# Shaping a minibinder for an L,D-transpeptidase

A tryptophan, with its broad aromatic ring, sits in a loop at the site we are studying, among glycines, a proline and several charged side chains. The target is an L,D-transpeptidase from Actinomycetes, and the binder is a 76-residue miniprotein. Nothing here is measured in a laboratory: structures and binding effects alike are computed predictions.

Target: MSPCPRTAAACVDLDGNRTWLQSGGRLSYGPVRMSHGKAGWETPRGTFQVTRKVRHEVSRLFNNAPMPYSVYFVGGIAFHEGDPTSASHGCIRLDQPAAATYFDRLHVGDTVVVF

Starting binder: PPPPDDDDPDDEAVDEVLGYDPNPNVRRYRRRMARLIRAEIASGVIPSPAELEAAVIQYFGLRDRARVRAMVRALQ

In silico complex, binder last:
């Protein structure tokens, strides 16, 4: 078992470049590949909760780049659709099927653990 | 390159608006984001007050209009 507690709905393994969904500690989706914050812009490790969801989001500081299926969990850091092989300024980038699944299954208040 | 650390006149103003977060990784990230936004303001990239408010809402997750305005002041 990973260091992700049973109470987490989403688990993010930064060193493994992967994330998954679970229910009651049992895997429900993934693991899938993802990218995260680059050196100097590290995605914060910790325990967080989903704060808001925006299906058709854009990045206001990065040329209005699309952030489809955004699921925020700490400040301006979200899961969203993007290139899961390219490091970000903190957000977790998922390919389209995974991003859509996260958006559909995660709800405001769900626990997100980043380790 | 990341925004210059030693040119930030007041990390405390940003921390005061956002409140204390016990997670040091979150505090560090918030300060770096504030420095980036200040650099964008200085370069003229953020062209309007409404766009600055929208960026503050997006990147700090603020819900309260008074806190959004306080953050806008702290970044300028």
């Amino acid at each position: 078992m990973s260091p992700c507690p049973r109470t987490a709905a989403a688990c993010v393994d930064l060193d493994g470049n992967r994330t998954w969904l679970q229910s009651g500690g049992r895997l429900s989706y993934g693991p899938v590949r993802m990218s995260h914050g680059k050196a100097g812009w590290e995605t914060p490790r910790g325990t967080f909760q989903v704060t808001r969801k925006v299906r058709h989001e854009v990045s206001r500081l990065f040329n209005n780049a699309p952030m489809p299926y955004s699921v925020y969990f700490v400040g301006g850091i979200a899961f969203h659709e993007g290139d899961p092989t390219s490091a970000s300024h903190g957000c977790i980038r998922l390919d389209q099927p995974a991003a859509a699944t996260y958006f559909d299954r995660l709800h405001v208040g769900d626990t997100v653990v980043v380790f | 390159p990341p925004p210059p650390d030693d040119d930030d006149p007041d990390d405390e103003a940003v921390d005061e608006v956002l409140g204390y977060d016990p997670n040091p990784n979150v505090r560090r990230y918030r300060r770096r984001m504030a420095r980036l936004i200040r650099a964008e303001i200085a370069s003229g990239v953020i062209p309007s007050p409404a766009e600055l408010e929208a960026a503050v809402i997006q990147y700090f997750g603020l819900r309260d209009r008074a806190r959004v305005r306080a953050m806008v002041r702290a970044l300028q």

At each step a script mutates the current lead, the best design so far, and we compare the variant with it. Mutated residues always belong to the binder; target residues are identified as such.

## 1. E40→G and F60→L

Q: E40, in helix 2, grazes target L61, while F60, in helix 3, grazes target G75 and G76. Are E40→G and F60→L expected to increase affinity?

A: No; a decrease is expected. L60 keeps its faint contacts, but G40 has no steady partner and binder I37 loses target L61, although binder E51 gains a salt bridge to target R60. Glycine may loosen the helix, but the leucine could also contribute.

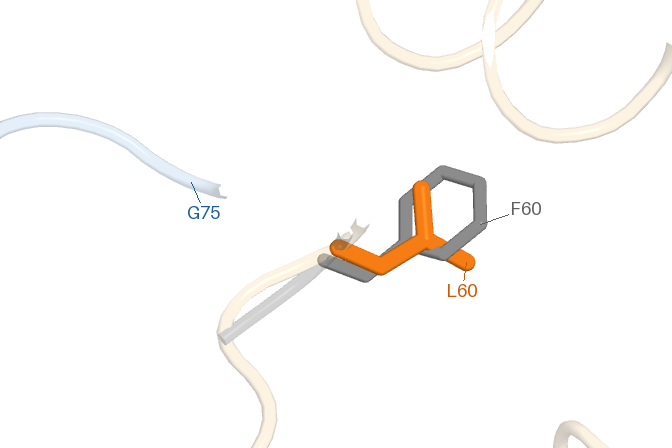
F60→L near target G75, with the old side chain gray, the new one orange and the target blue. Dashes in these pictures mark polar contacts in a single prediction; the text counts only contacts that most of the models share.

## 2. F60→Q and G61→F

Q: F60 lies lightly against target G75 and G76, and the loop residue G61 brushes target G75. What is the verdict on F60→Q with G61→F: tighter, looser or the same predicted binding?

A: Much looser, with no reliable placement of the binder. The loop may need glycine's flexibility, or position 60 a nonpolar side chain.

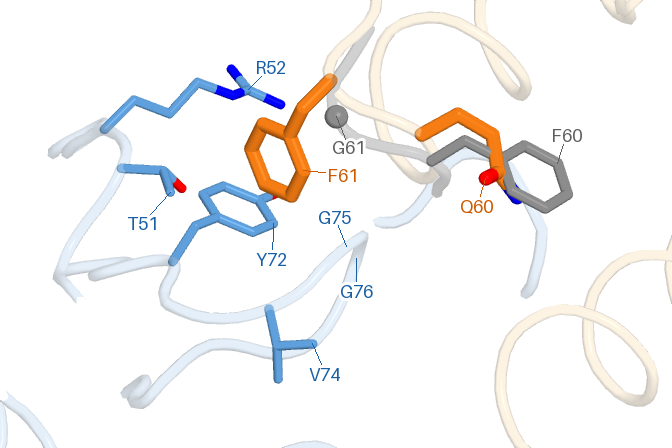
F60→Q and G61→F, with target residues including V74, G75 and G76.

## 3. L36→D

Q: L36, in helix 2, rests against target W41, that loop tryptophan, and target L61. Is the L36→D variant predicted to bind less or more avidly than the current lead?

A: Less avidly. D36 still meets target W41 but loses target L61. A short, charged side chain is probably a poor bridge between hydrophobic residues, since it gives up water without finding a polar partner.

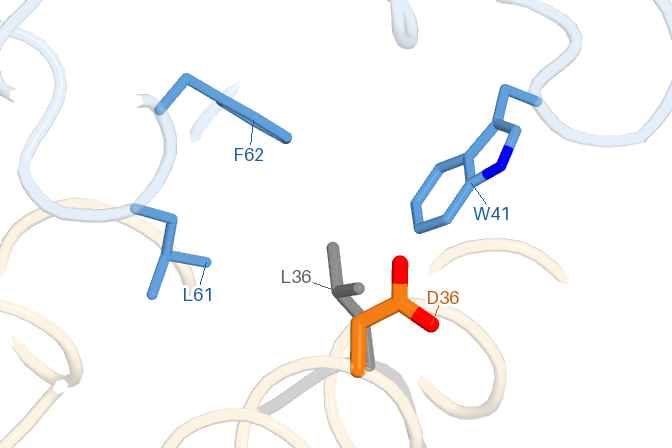
L36→D beside target W41, L61 and F62.

## 4. R32→I and A54→D

Q: R32, in helix 2, lies against target G40 and W41 and hydrogen-bonds to that glycine's backbone. A54, in helix 3, touches target R60. If the lead acquires R32→I and A54→D, which way does predicted binding move?

A: Downward, most likely. D54 forms a salt bridge with target R60, as does binder R28 with target E42. However, I32 retains only target W41, and binder Y29 gains target G76 while losing target W41 and its hydrogen bond to target H89. Exposed salt bridges may be too weak to repay those losses.

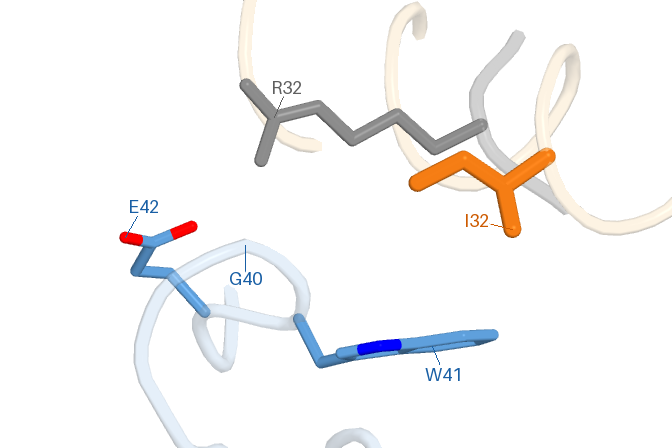
R32→I beside target G40, W41 and E42.

## 5. E53→K and A66→K

Q: Neither E53 in helix 3 nor A66 in helix 4 steadily touches the target. Are E53→K and A66→K expected to raise affinity?

A: No; essentially no change is expected. The lysines find no lasting partners, which probably explains why the added positive charge matters so little.

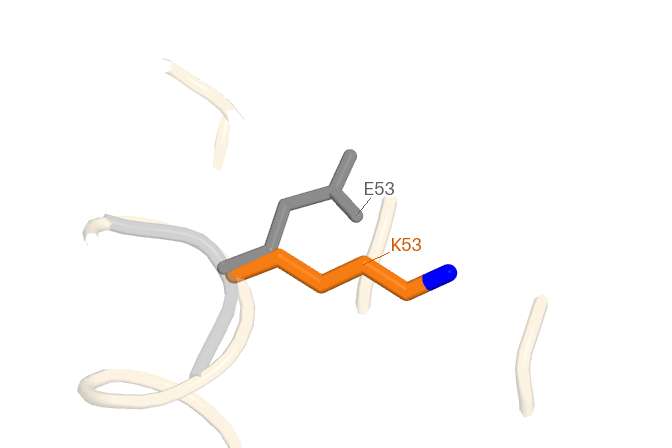
E53→K, with no target residue close enough to draw.

## 6. N23→D and L36→Y

Q: The loop residue N23 hydrogen-bonds to the backbone of target R45, and L36 spans target W41 and L61. Do N23→D and L36→Y make predicted binding tighter, looser or the same?

A: Far looser, and the modelled arrangement becomes uncertain. Aspartate lacks asparagine's side-chain hydrogen-bond donor, while tyrosine may crowd leucine's space. Either could be responsible.

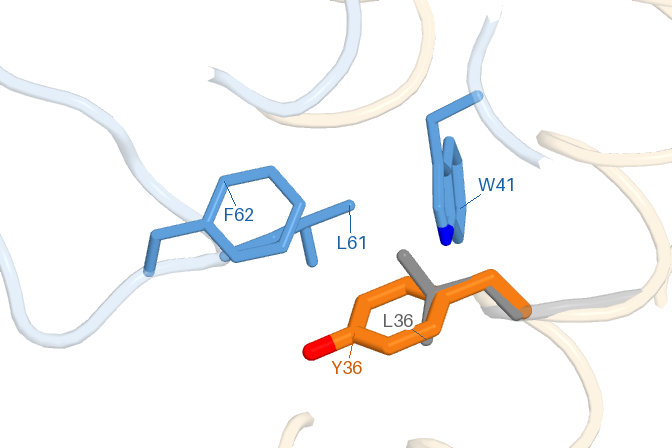
L36→Y beside target W41, L61 and F62.

## 7. N23→R

Q: Now N23, with its bond to the target R45 backbone, changes alone. Is the N23→R variant predicted to bind less or more avidly?

A: Less avidly. R23 bonds instead to the backbone of target T47 and leans on target F48. The longer side chain seems to overshoot the original partner, and its new contacts apparently do not compensate.

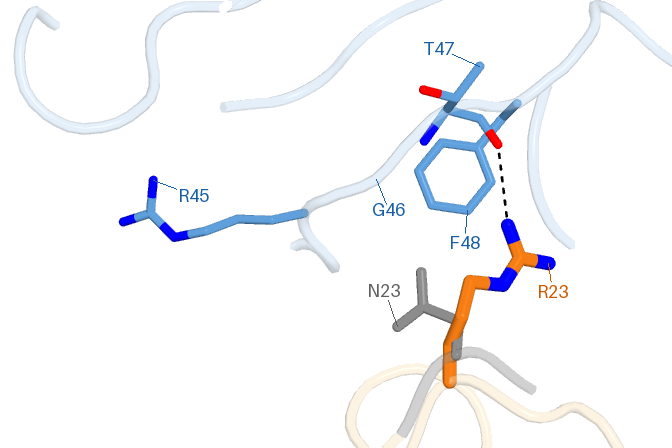
N23→R near target R45, T47 and F48.

## 8. N23→Q

Q: Glutamine keeps the amide with which N23 reaches target R45, but adds a carbon. Where would N23→Q move predicted binding?

A: Downward, most likely. Q23 only skims target R45 through F48, and the hydrogen bond disappears. Length appears to matter here as well as chemistry.

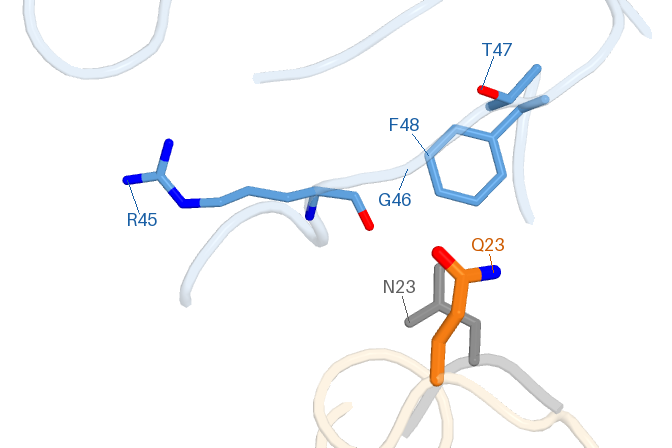
N23→Q near target R45, G46, T47 and F48.

## 9. I37→P and A54→E

Q: I37, in helix 2, contacts target L61, and A54 contacts target R60. Should we expect I37→P with A54→E to increase affinity?

A: No; a large decrease is expected, and no dependable complex emerges. Proline lacks the backbone NH that a helix uses and may distort helix 2, though glutamate's share cannot be separated.

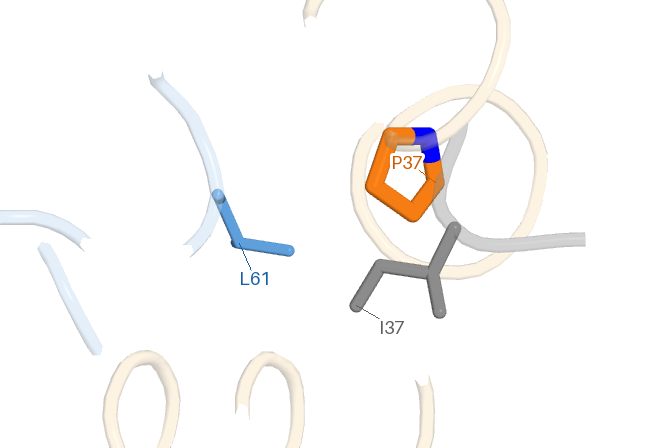
I37→P beside target L61.

## 10. R32→Y and Q58→K

Q: R32 engages target G40 and W41. Q58, in helix 3, rests on target R60 and hydrogen-bonds to target Y72 and the backbones of target V58 and R60. What verdict do you predict for R32→Y with Q58→K?

A: Much looser predicted binding, with the binder's position unresolved. Glutamine both donates and accepts hydrogen bonds, whereas lysine only donates and brings positive charge near target arginines. Losing R32 may also hurt.

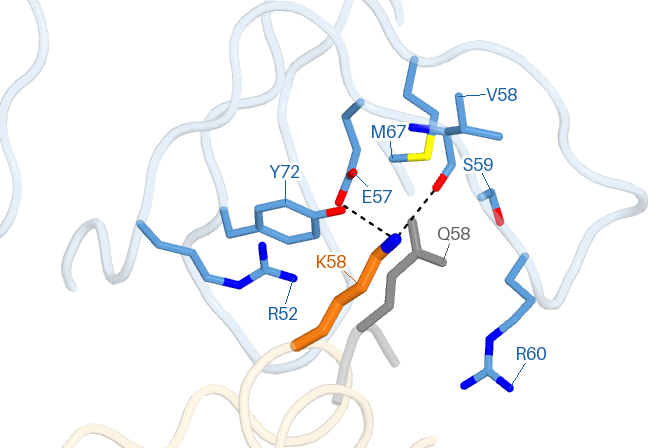
Q58→K among target residues including R52, V58, R60 and Y72.

## 11. N23→M and I57→L

Q: N23 bonds to target R45, while I57, in helix 3, just reaches target R52. With N23→M and I57→L, is binding predicted to be less or more avid?

A: Far less avid, and the docking is too uncertain to interpret. Methionine cannot reproduce the amide's hydrogen bond, consistent with a preference for asparagine, but I57→L is not tested alone.

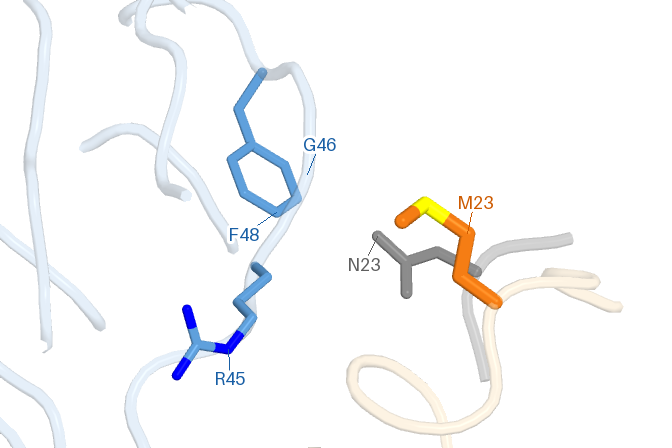
N23→M near target R45, G46 and F48.

## 12. P4→L and N25→D

Q: P4 sits in a loop with no steady target contact, and N25, in helix 2, touches target P44. Suppose the lead acquires P4→L and N25→D: which way does predicted binding go?

A: Upward, most likely, and both mutations enter the new lead. L4 stays clear of the target. D25 keeps target P44 and adds a hydrogen bond to the backbone of target R45, plausibly because a carboxylate accepts well from a backbone NH. That bond could explain the gain, but neither mutation is isolated.

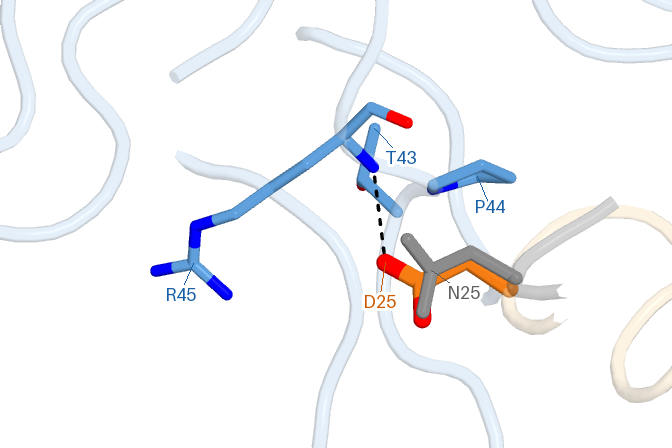
N25→D beside target T43, P44 and R45.

## 13. P1→N and V26→Q

Q: P1 has no lasting target contact, while V26, in helix 2, nestles against target P44, F48 and V74. Are P1→N and V26→Q expected to increase affinity?

A: No; a decrease is expected. N1 remains unengaged, and Q26 keeps only target V74. Binder D25 loses its bond to target R45, and binder Y29 loses its hold on target H89. A polar side chain on this hydrophobic patch may unsettle its neighbours, though P1→N could contribute.

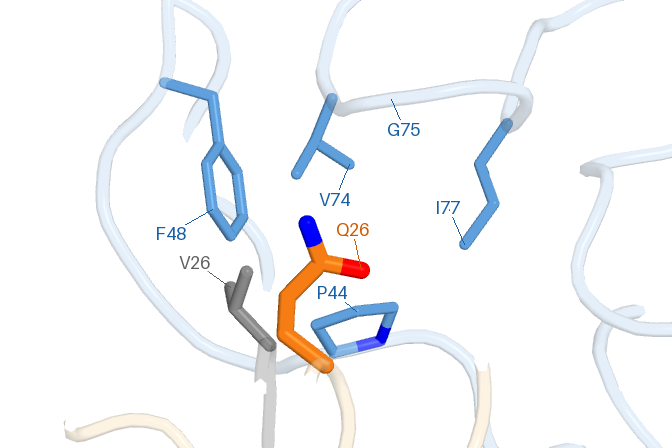
V26→Q among target residues including P44, F48 and V74.

## 14. E53→R

Q: E53 has no steady partner on the target. Is predicted binding with E53→R tighter, looser or the same?

A: About the same. R53 also stays unengaged, suggesting, like the earlier lysine, that charge matters little here.

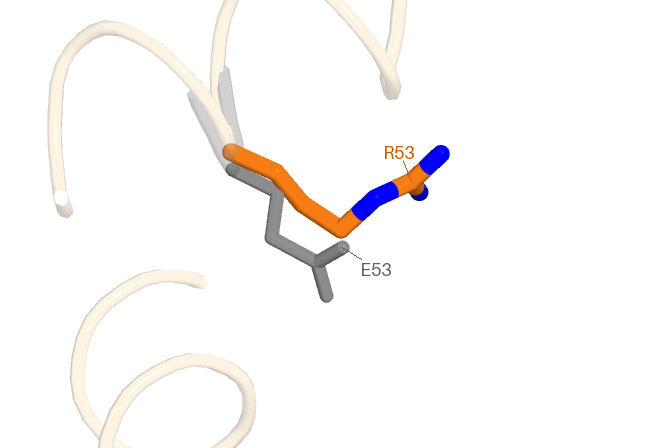
E53→R, with no target residue near enough to show.

## 15. A74→I

Q: A74, in helix 4, makes no steady target contact. Is the A74→I variant predicted to bind less or more avidly?

A: About equally avidly. I74 finds no partner either, so its extra hydrophobic surface presumably adds nothing to the interface.

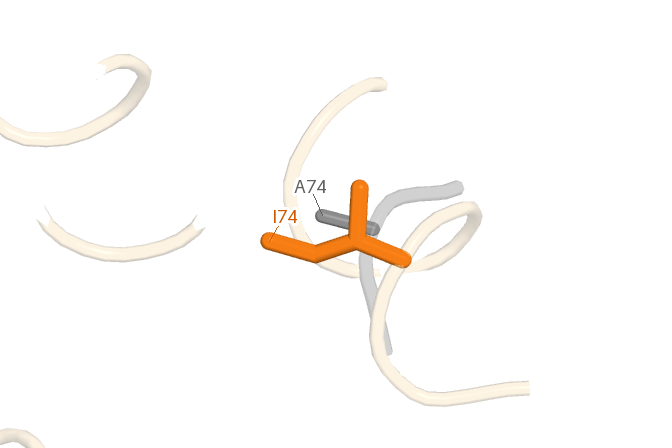
A74→I, with no target residue within drawing range.

## 16. Y59→V

Q: Y59, in helix 3, hydrogen-bonds to target S59 and the backbones of target R60 and L61. It also rests on that leucine and makes a backbone-to-backbone bond with target G76. Which way would Y59→V move predicted binding?

A: Upward, most likely, and this variant becomes the lead. V59 keeps the target L61 contact and the G76 bond while giving up tyrosine's other hydrogen bonds. Binder P1 now meets target W41 and binder Q58 bonds to target E57, although binder Y29 no longer lies against target W41 or H89. The smaller side chain may let the surfaces settle better; the contacts alone do not explain the gain.

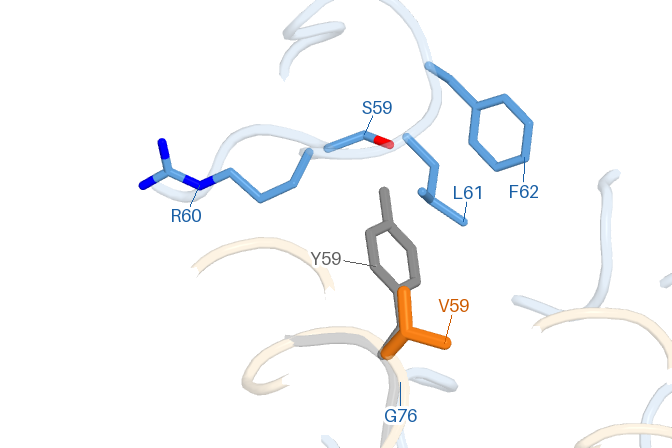
Y59→V near target S59, R60, L61 and G76.

## 17. A74→I with V59 in place

Q: A74 still lacks a steady target contact in the current lead. Is A74→I expected to increase affinity in this setting?

A: No; little change is expected. I74 again stays out of the interface, so the lead keeps alanine.

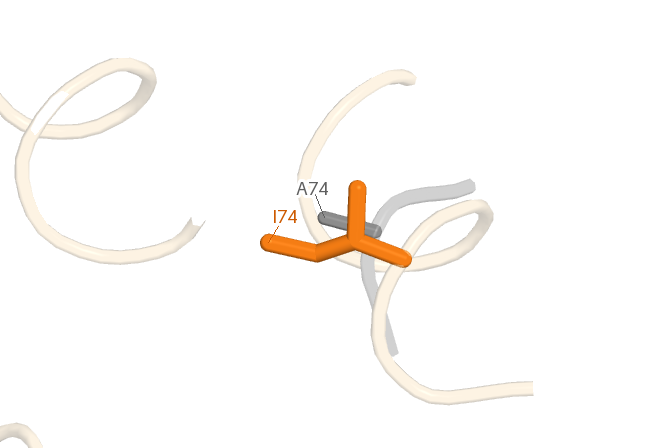
A74→I, with no target residue close enough to appear.

## 18. A55→I

Q: A55, in helix 3, lightly touches target R60 and L61. Does A55→I make predicted binding tighter, looser or the same?

A: Looser. I55 grazes only target L61, and the binder shifts. Binder N23 trades the backbone of target R45 for that of target T47, binder D25 gains target G46 and T47, and binder P1 leaves target G40 and W41. The branched side chain may be too bulky for the original seating.

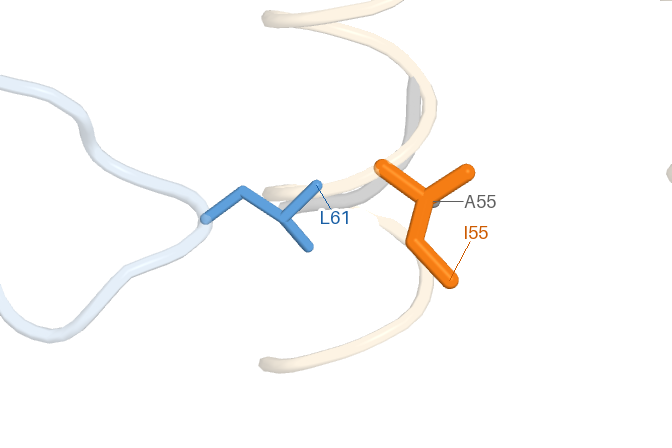
A55→I near target L61, with the old binder laid onto the new pose.

## What this target wants

The best design carries P4→L, N25→D and Y59→V. It is predicted to bind far better than the start, with a confidently modelled interface.

Final binder: PPPLDDDDPDDEAVDEVLGYDPNPDVRRYRRRMARLIRAEIASGVIPSPAELEAAVIQVFGLRDRARVRAMVRALQ

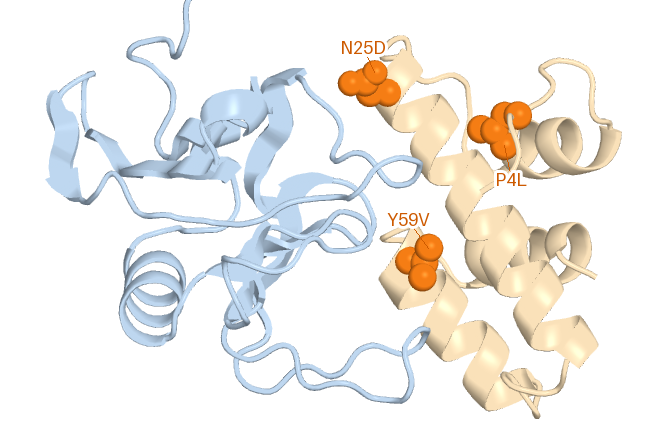
The whole final complex, with the target pale blue, the binder pale orange and side chains that differ from the start as orange spheres.

The predictions favor a nonpolar face on helix 2. Binder V26 covers target P44, F48 and V74, while L36 spans target W41, L61 and F62, flanked by M33 and I37. Binder Y29, never mutated, lies against target P44 and I77 and bonds to the backbone of target H89.

Around that face, they favor polar groups that fit the target's backbone: short N23 and D25 at target R45, and R32 at target G40. On helix 3, they favor a small residue at 55, the versatile amide of Q58 by target E57, R60 and Y72, and compact valine over tyrosine at 59. Binder positions 53, 66 and 74 tolerate the mutations tried.

The clearest things to avoid are a longer side chain at 23, aspartate at 36 and bulk at 55. Paired mutations also caution against a polar residue at 26, glycine or proline within helix 2, and replacing R32, Q58, F60 or G61.